Engineer: Our site on the anti-sigma factor antagonist from a Rhodospirillales bacterium mixes exposed hydrophobic side chains with charges of both signs. How does an antibody Fv cover the greasy parts while satisfying their polar neighbours?

The target is: MDLPSETTGDIVIISPAGRIDHNSAEVFTDAIVSHVDNCAESNQKAIIDMSGVTYMSSVGLRALMIAAKRSKELDVQIVVAGMQPEMKEIFEISRFHLIFDTYASVFDATTELSQ

The starting Fv is: VH: QVQLVETGGGLVQPGGSLRLSCEASEITFGIYVMTWVRQAPGKGLEWVSLIFNIGWESLSDSLKGRFTVSRDNSKNTMNLEMNSLRAGDTAVYYCARYSDGPIHAMDVWGQGTTVTVSS VL: AIQLTQSPSSLSASVGDRVTITCQATHDVENYLNWYQQKPGKAPKLLIYDASKLHTGVPSRFSGSGFGTTFTFTISSLQPEDIATYFCHQDKSSRMIFGPGTKVEIK

The two are predicted to dock like this:
């Protein structure tokens, strides 16, 4: 099961949605890691568009940590954009802003990564 | 009261290695993100590395391949292994605790340990 | 990558003076900007977090303000024990970046 994605230039925008909990976290992990691998092969950068994500459990946060490890191994730049206020708070409490650069919108993230 | 104590600094020749250790006095060490920050003589603060309680780590780009950060939560320690040392690595090395909760800053710092790279 | 500058690089002021230090970021850091004090020979100490919030135990003569790219740190009435170097630190980026520091001395 793949996450919806779009490509603009050398940037891939990955758009998960809904709840990422115990039941969906493994599928989410596999899909995100697959996108990171593809970005490495194609010399692309990735934006995770979180605007459609309403909830992420601790297992879902661990999935993002796995993706961060993979992206570091492959030297793939991956950033997060469009978090809803509740999700932004979860990121900050979990210190994930130290792992992923975050942006208010996909447009802001795309602008930064296009430099 | 939380205290952080760095050890392992000293004089080393260029190309040499050192292992720095940071020991925390608090049993809850294992819930914190921990950091290394260095300060060359007369200069400002430079971030070296961080490491999450679960082991995910990041290093400054210029230090990758030469430095490695690790932690042992059962011993309340964080370590910095420094290899291929250069004169530019001469600094006081601080360990610091990244705060838990609403504060997004390093709220506890050790006294530092001095590394001098000189022939 | 986000870079920080501070102005002035150093200053001298009299006891009781109002002291102001500016930190500039090259990119929007929202309110993720902290201030540390480092007295000579000592480790840094957190004073201000989230641009304007006083850390526990910090005297009320210290304050901070700003959002986005421009931030101000103020000592409302300089005291002899405030001789130190002051650093801003941004926490927006996954890279922890410090400003170059501002050295504060008494005339």

Analyst: Every structure and effect here is computed, from a model's assessment of the interface, rather than measured. Numbering runs sequentially along each chain.

Engineer: Take heavy-chain F to D at position 52, where the ring rests against target M65, R95, L98 and I99. Would swapping it in improve on the starting design, our incumbent?

Analyst: No, the prediction is a large setback. No reliable pose emerges, probably because a carboxylate is costly to bury against a mostly hydrophobic patch.

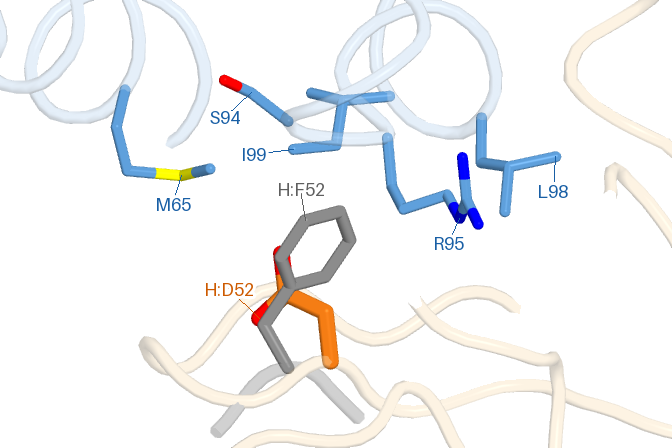
Heavy-chain F to D at position 52, with the old side chain gray, the new one orange, and target residues including M65, R95, L98 and I99 blue. Throughout, dashed lines are the polar contacts of just the one model drawn; only those that persist from model to model count as bonds in the text.

Engineer: Is heavy-chain F to W at position 52, on that same patch, likely to harm binding?

Analyst: Yes, it is predicted to be very harmful. The Fv cannot be placed with confidence. Tryptophan is still aromatic, so its size or shape may be the obstacle.

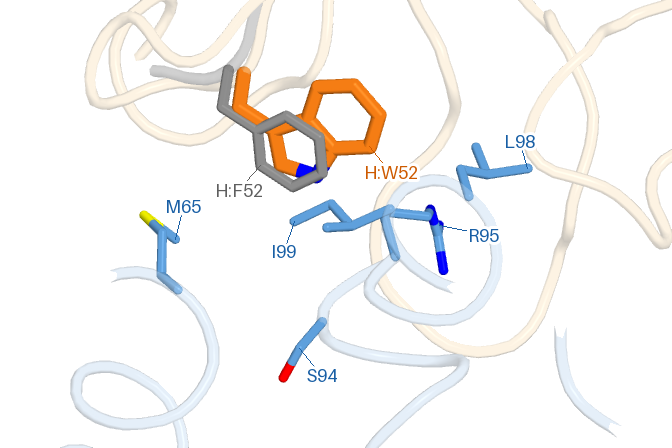
Heavy-chain F to W at position 52, beside target M65, R95, L98 and I99.

Engineer: Light-chain S94 touches target L98 and hydrogen-bonds to D101 through backbone and side chain. I only have budget for improvements. Does S to M at position 94 qualify?

Analyst: It doesn't; predicted binding falls sharply, and the pose is uncertain. Methionine lacks the hydroxyl and may be too long here.

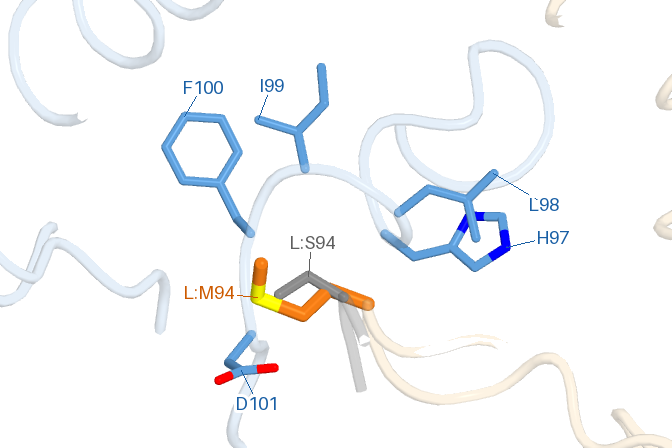
Light-chain S to M at position 94, near target L98 and D101.

Engineer: Consider heavy-chain Y to D at position 98 with light-chain E to D at position 30. The tyrosine lies against target R95 and L98 and hydrogen-bonds to H97; the glutamate pairs with target K88. Weaker or stronger?

Analyst: Much weaker, as modelled. Heavy-chain D98 forms a salt bridge with target R95 but leaves L98 and H97. Light-chain D30 keeps target K88 but sits near the like-charged E92, and hydrogen bonds elsewhere disappear. The new charge pair apparently cannot compensate, though neither substitution can be blamed alone.

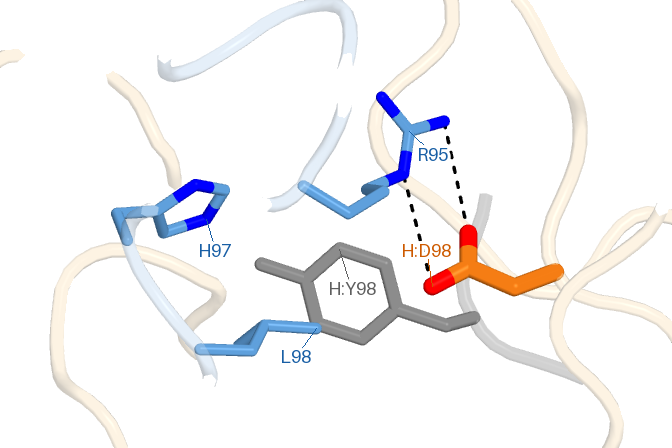
Heavy-chain Y to D at position 98, with target R95, H97 and L98.

Engineer: In the light chain, try H to N at position 27 and K to R at position 92. The histidine grazes target E112, and the lysine grazes target H97 and T102. Does this design bind less or more avidly?

Analyst: About equally, by prediction, so the incumbent stays. Light-chain N27 has no lasting contact, while R92 hydrogen-bonds to target T102. Those bonds may merely replace bonds to water.

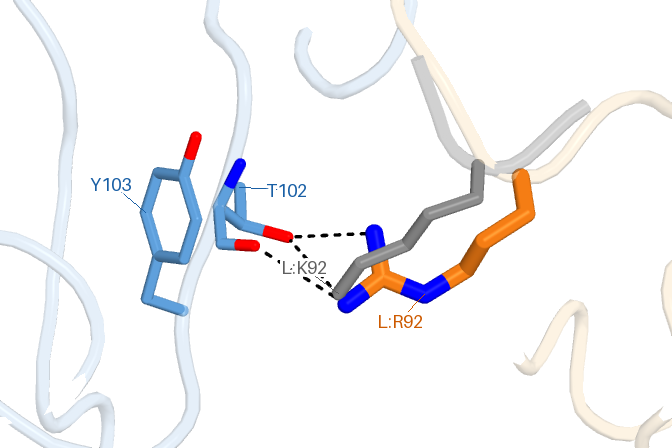
Light-chain K to R at position 92, near target T102 and Y103.

Engineer: Heavy-chain W56 lies across target M65, A68, K69, K72 and I99. Would W to Y at position 56 help or hurt?

Analyst: It is predicted to help, and this becomes the incumbent. Tyrosine covers the same residues, and the backbone of heavy-chain G55 gains a hydrogen bond to target K69. The smaller ring may let the loop settle against the helix.

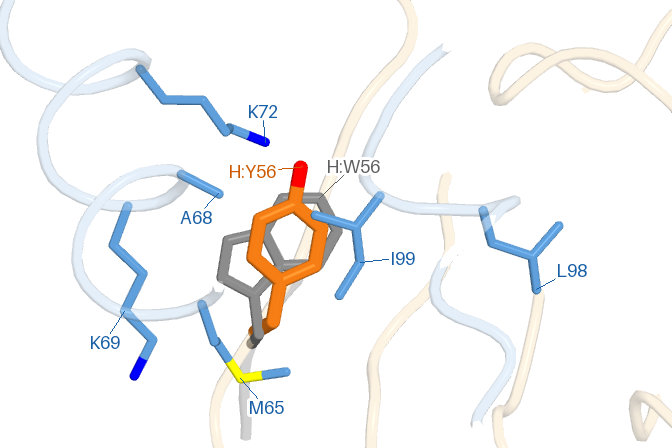
Heavy-chain W to Y at position 56, against target M65, A68, K69, K72 and I99.

Engineer: Now light-chain K to D at position 92 and S to Y at position 93. The lysine only brushes target H97 and T102, the serine target H97 and D101. Would this design improve on the incumbent?

Analyst: No, a large setback is expected. Without a trustworthy pose, contacts cannot explain it. An acid near target D101 or the added bulk could be responsible.

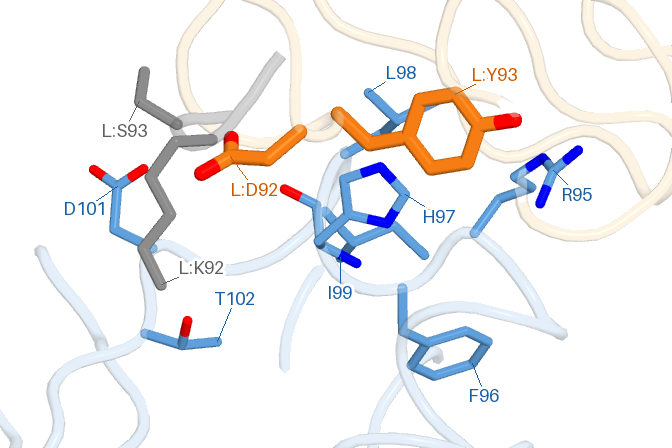
Light-chain K to D at position 92 and S to Y at position 93, laid onto the earlier design's pose near target H97, D101 and T102.

Engineer: Take heavy-chain Y to A at position 56 with light-chain S to I at position 94. The tyrosine covers the target's M65 helix and I99; the serine holds target L98 and D101. Is harm likely?

Analyst: Yes, severe harm is predicted, with no dependable pose. Alanine removes a broad packing surface and isoleucine removes a hydroxyl; either could matter.

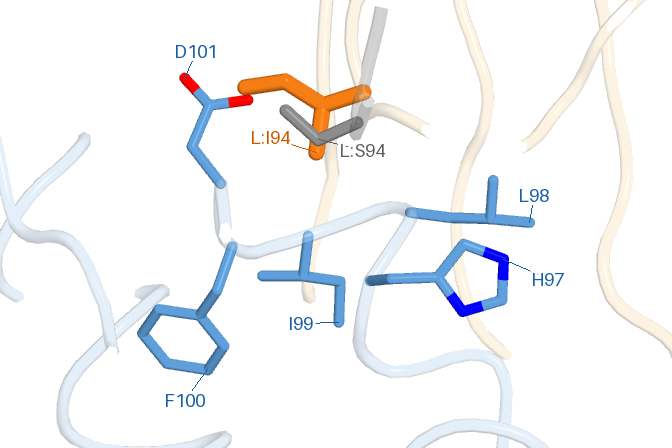
Light-chain S to I at position 94, near target L98 and D101.

Engineer: What about heavy-chain Y to W at position 56, on that same helix, plus heavy-chain I to V at position 103, whose backbone bonds to target R95? Does that earn a place in the budget?

Analyst: It doesn't; computed binding goes down. Valine keeps the backbone bond, but tryptophan now reaches only target M65 and I99, and heavy-chain G55 loses its bond to target K69. That fits the earlier preference for tyrosine, although valine may contribute.

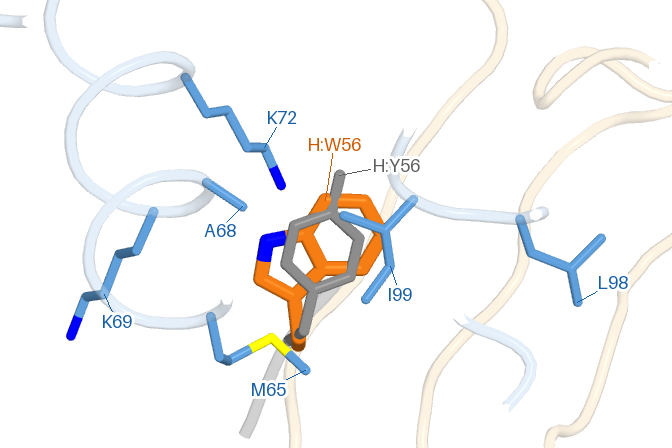
Heavy-chain Y to W at position 56, with target M65, K69 and I99.

Engineer: Heavy-chain H104 hydrogen-bonds to target R95, and light-chain D91 to target H97. With H to Q at position 104 and D to V at position 91, weaker or stronger?

Analyst: Stronger in the prediction, so both enter the incumbent. Glutamine lies against target R95 and hydrogen-bonds to H97 and the E92 backbone. Valine only skims target H97 and L98. Light-chain Y32 gains contact with target H97 and light-chain K92 bonds to target T102, though the heavy-chain G55 bond goes. Perhaps glutamine takes over the histidine partner while valine avoids burying a charge, but their effects are not separated.

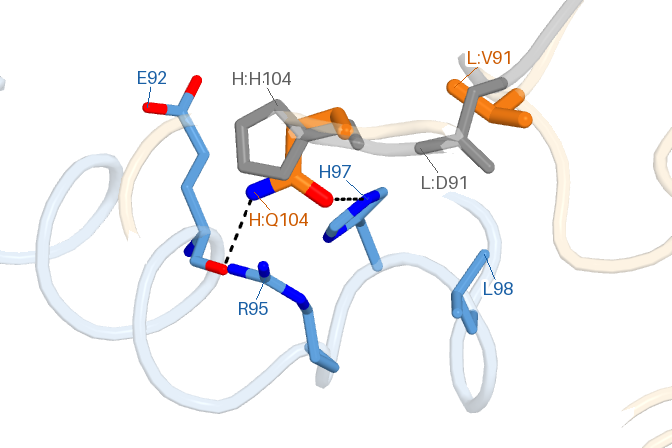
Heavy-chain H to Q at position 104 and light-chain D to V at position 91, among target E92, R95, H97 and L98.

Engineer: Heavy-chain S99 bonds to target R95 through its backbone. Does S to W at position 99 bind less or more avidly?

Analyst: Far less avidly, the model predicts. The backbone bond survives, so the contacts leave this unexplained. The bulky ring might strain the loop.

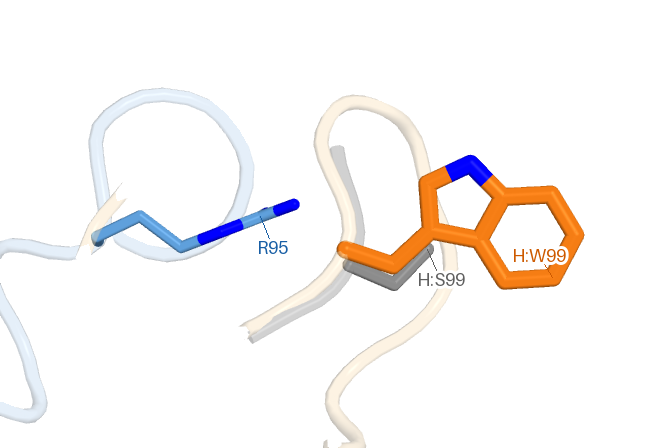
Heavy-chain S to W at position 99, beside target R95.

Engineer: Combine heavy-chain F to L at position 52 with light-chain Y to S at position 32. The phenylalanine now touches target R95, L98 and I99; the tyrosine touches target E92 and H97 and hydrogen-bonds to E92. Help or hurt?

Analyst: It is expected to hurt. Leucine misses target L98, serine makes no persistent contact, and light-chain K92 releases target T102. Both smaller side chains give up packing, so either could be responsible.

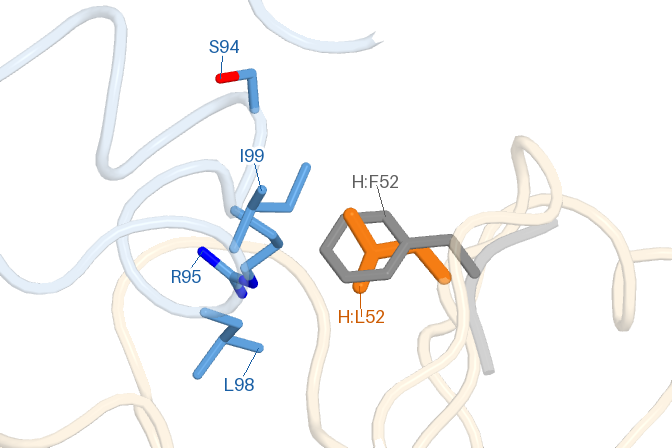
Heavy-chain F to L at position 52, with target R95, L98 and I99.

Engineer: Try light-chain Y to F at position 32 and S to T at position 94. That tyrosine meets target E92 and H97, and the serine target L98 and D101. Would replacing the incumbent pay off?

Analyst: Yes, it is a predicted improvement and the new incumbent. Phenylalanine keeps the packing without the hydrogen bond. Threonine keeps the bonds to target D101 and nestles against L98 through D101, while the light-chain V91 backbone gains a bond to target H97. Threonine plausibly fits by adding a methyl while retaining the hydroxyl that methionine and isoleucine lack, but the gain belongs to the pair.

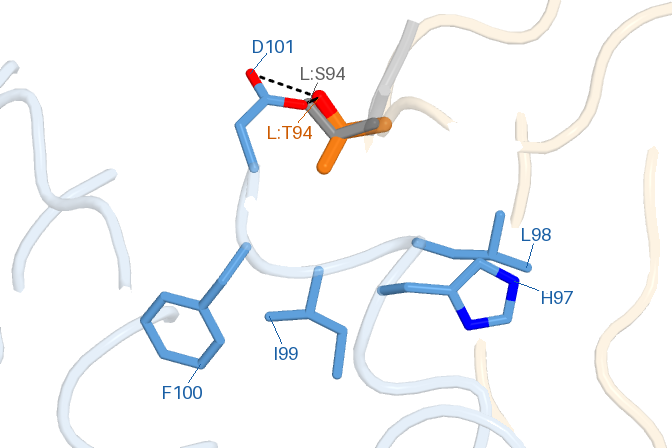
Light-chain S to T at position 94, against target L98, I99, F100 and D101.

Engineer: Is heavy-chain Y to F at position 98 with light-chain K to R at position 92 likely to be harmful? The tyrosine rests on target R95 and L98, and the lysine just reaches target H97 and T102.

Analyst: No, it is predicted to be neutral, and the incumbent stays. Phenylalanine preserves the packing, suggesting that the hydroxyl is dispensable here. Arginine again bonds to target T102 without evident benefit.

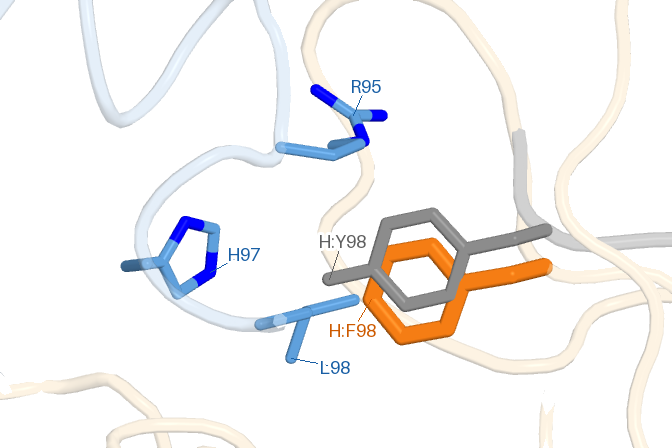
Heavy-chain Y to F at position 98, with target R95, H97 and L98.

Engineer: Heavy-chain E57 makes a salt bridge and a backbone bond with target K72. Light-chain E30 pairs with target K88, close to E92. Do E to Q at position 57 and E to V at position 30 qualify for the budget?

Analyst: They don't; modelled binding goes down. Glutamine hardly reaches target K72, valine has no stable partner, and light-chain F32 and V91 lose their hold on target H97. Losing the salt bridges probably outweighs any relief from repulsion, though their shares are unknown.

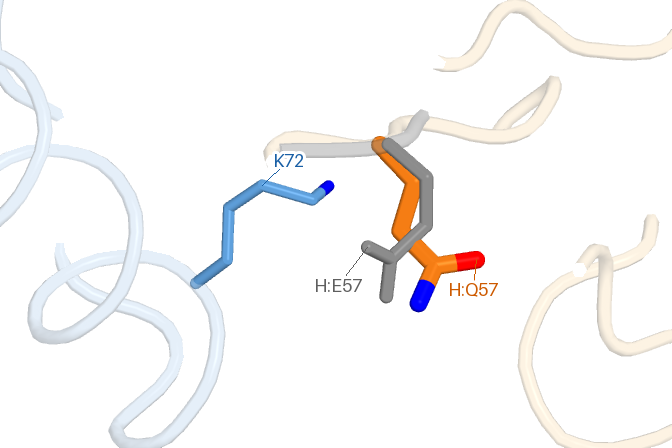
Heavy-chain E to Q at position 57, near target K72.

Engineer: Which design comes out best?

Analyst: The incumbent, predicted to bind far better than the start, with a confident interface. Its heavy chain carries W to Y at position 56 and H to Q at position 104. Its light chain carries Y to F at position 32, D to V at position 91 and S to T at position 94.

Its sequence is: VH: QVQLVETGGGLVQPGGSLRLSCEASEITFGIYVMTWVRQAPGKGLEWVSLIFNIGYESLSDSLKGRFTVSRDNSKNTMNLEMNSLRAGDTAVYYCARYSDGPIQAMDVWGQGTTVTVSS VL: AIQLTQSPSSLSASVGDRVTITCQATHDVENFLNWYQQKPGKAPKLLIYDASKLHTGVPSRFSGSGFGTTFTFTISSLQPEDIATYFCHQVKSTRMIFGPGTKVEIK

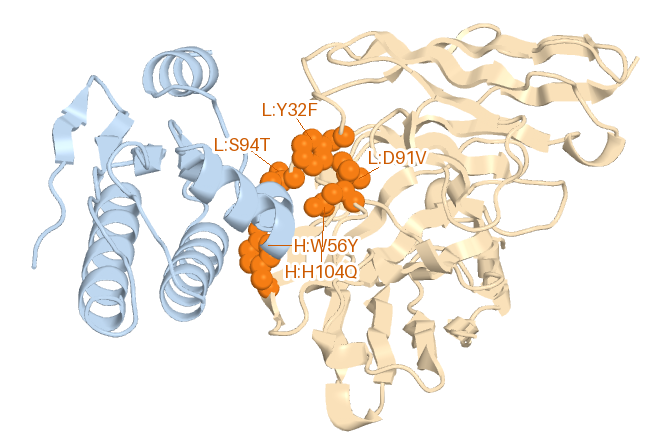
The whole final complex, with the target pale blue, the binder pale orange, and side chains that differ from the start as orange spheres.

Engineer: So what does this target want from a binder?

Analyst: The predictions favor single aromatic rings over the target's M65, R95, L98 and I99 surface: heavy-chain F52, Y56, and Y or F at 98. They keep target R95 held by the backbone of heavy-chain residues 99, 101 and 103. Around target E92 and H97, they favor neutral, polar heavy-chain Q104 with nonpolar light-chain V91 and F32, and at target D101 a small hydroxyl side chain, light-chain T94, although these all come from paired substitutions. They also favor keeping acids at heavy-chain 57 and light-chain 30, opposite target K72 and K88. They disfavor charge or extra bulk at heavy-chain 52, a large ring at heavy-chain 99, and a long hydrophobic side chain at light-chain 94.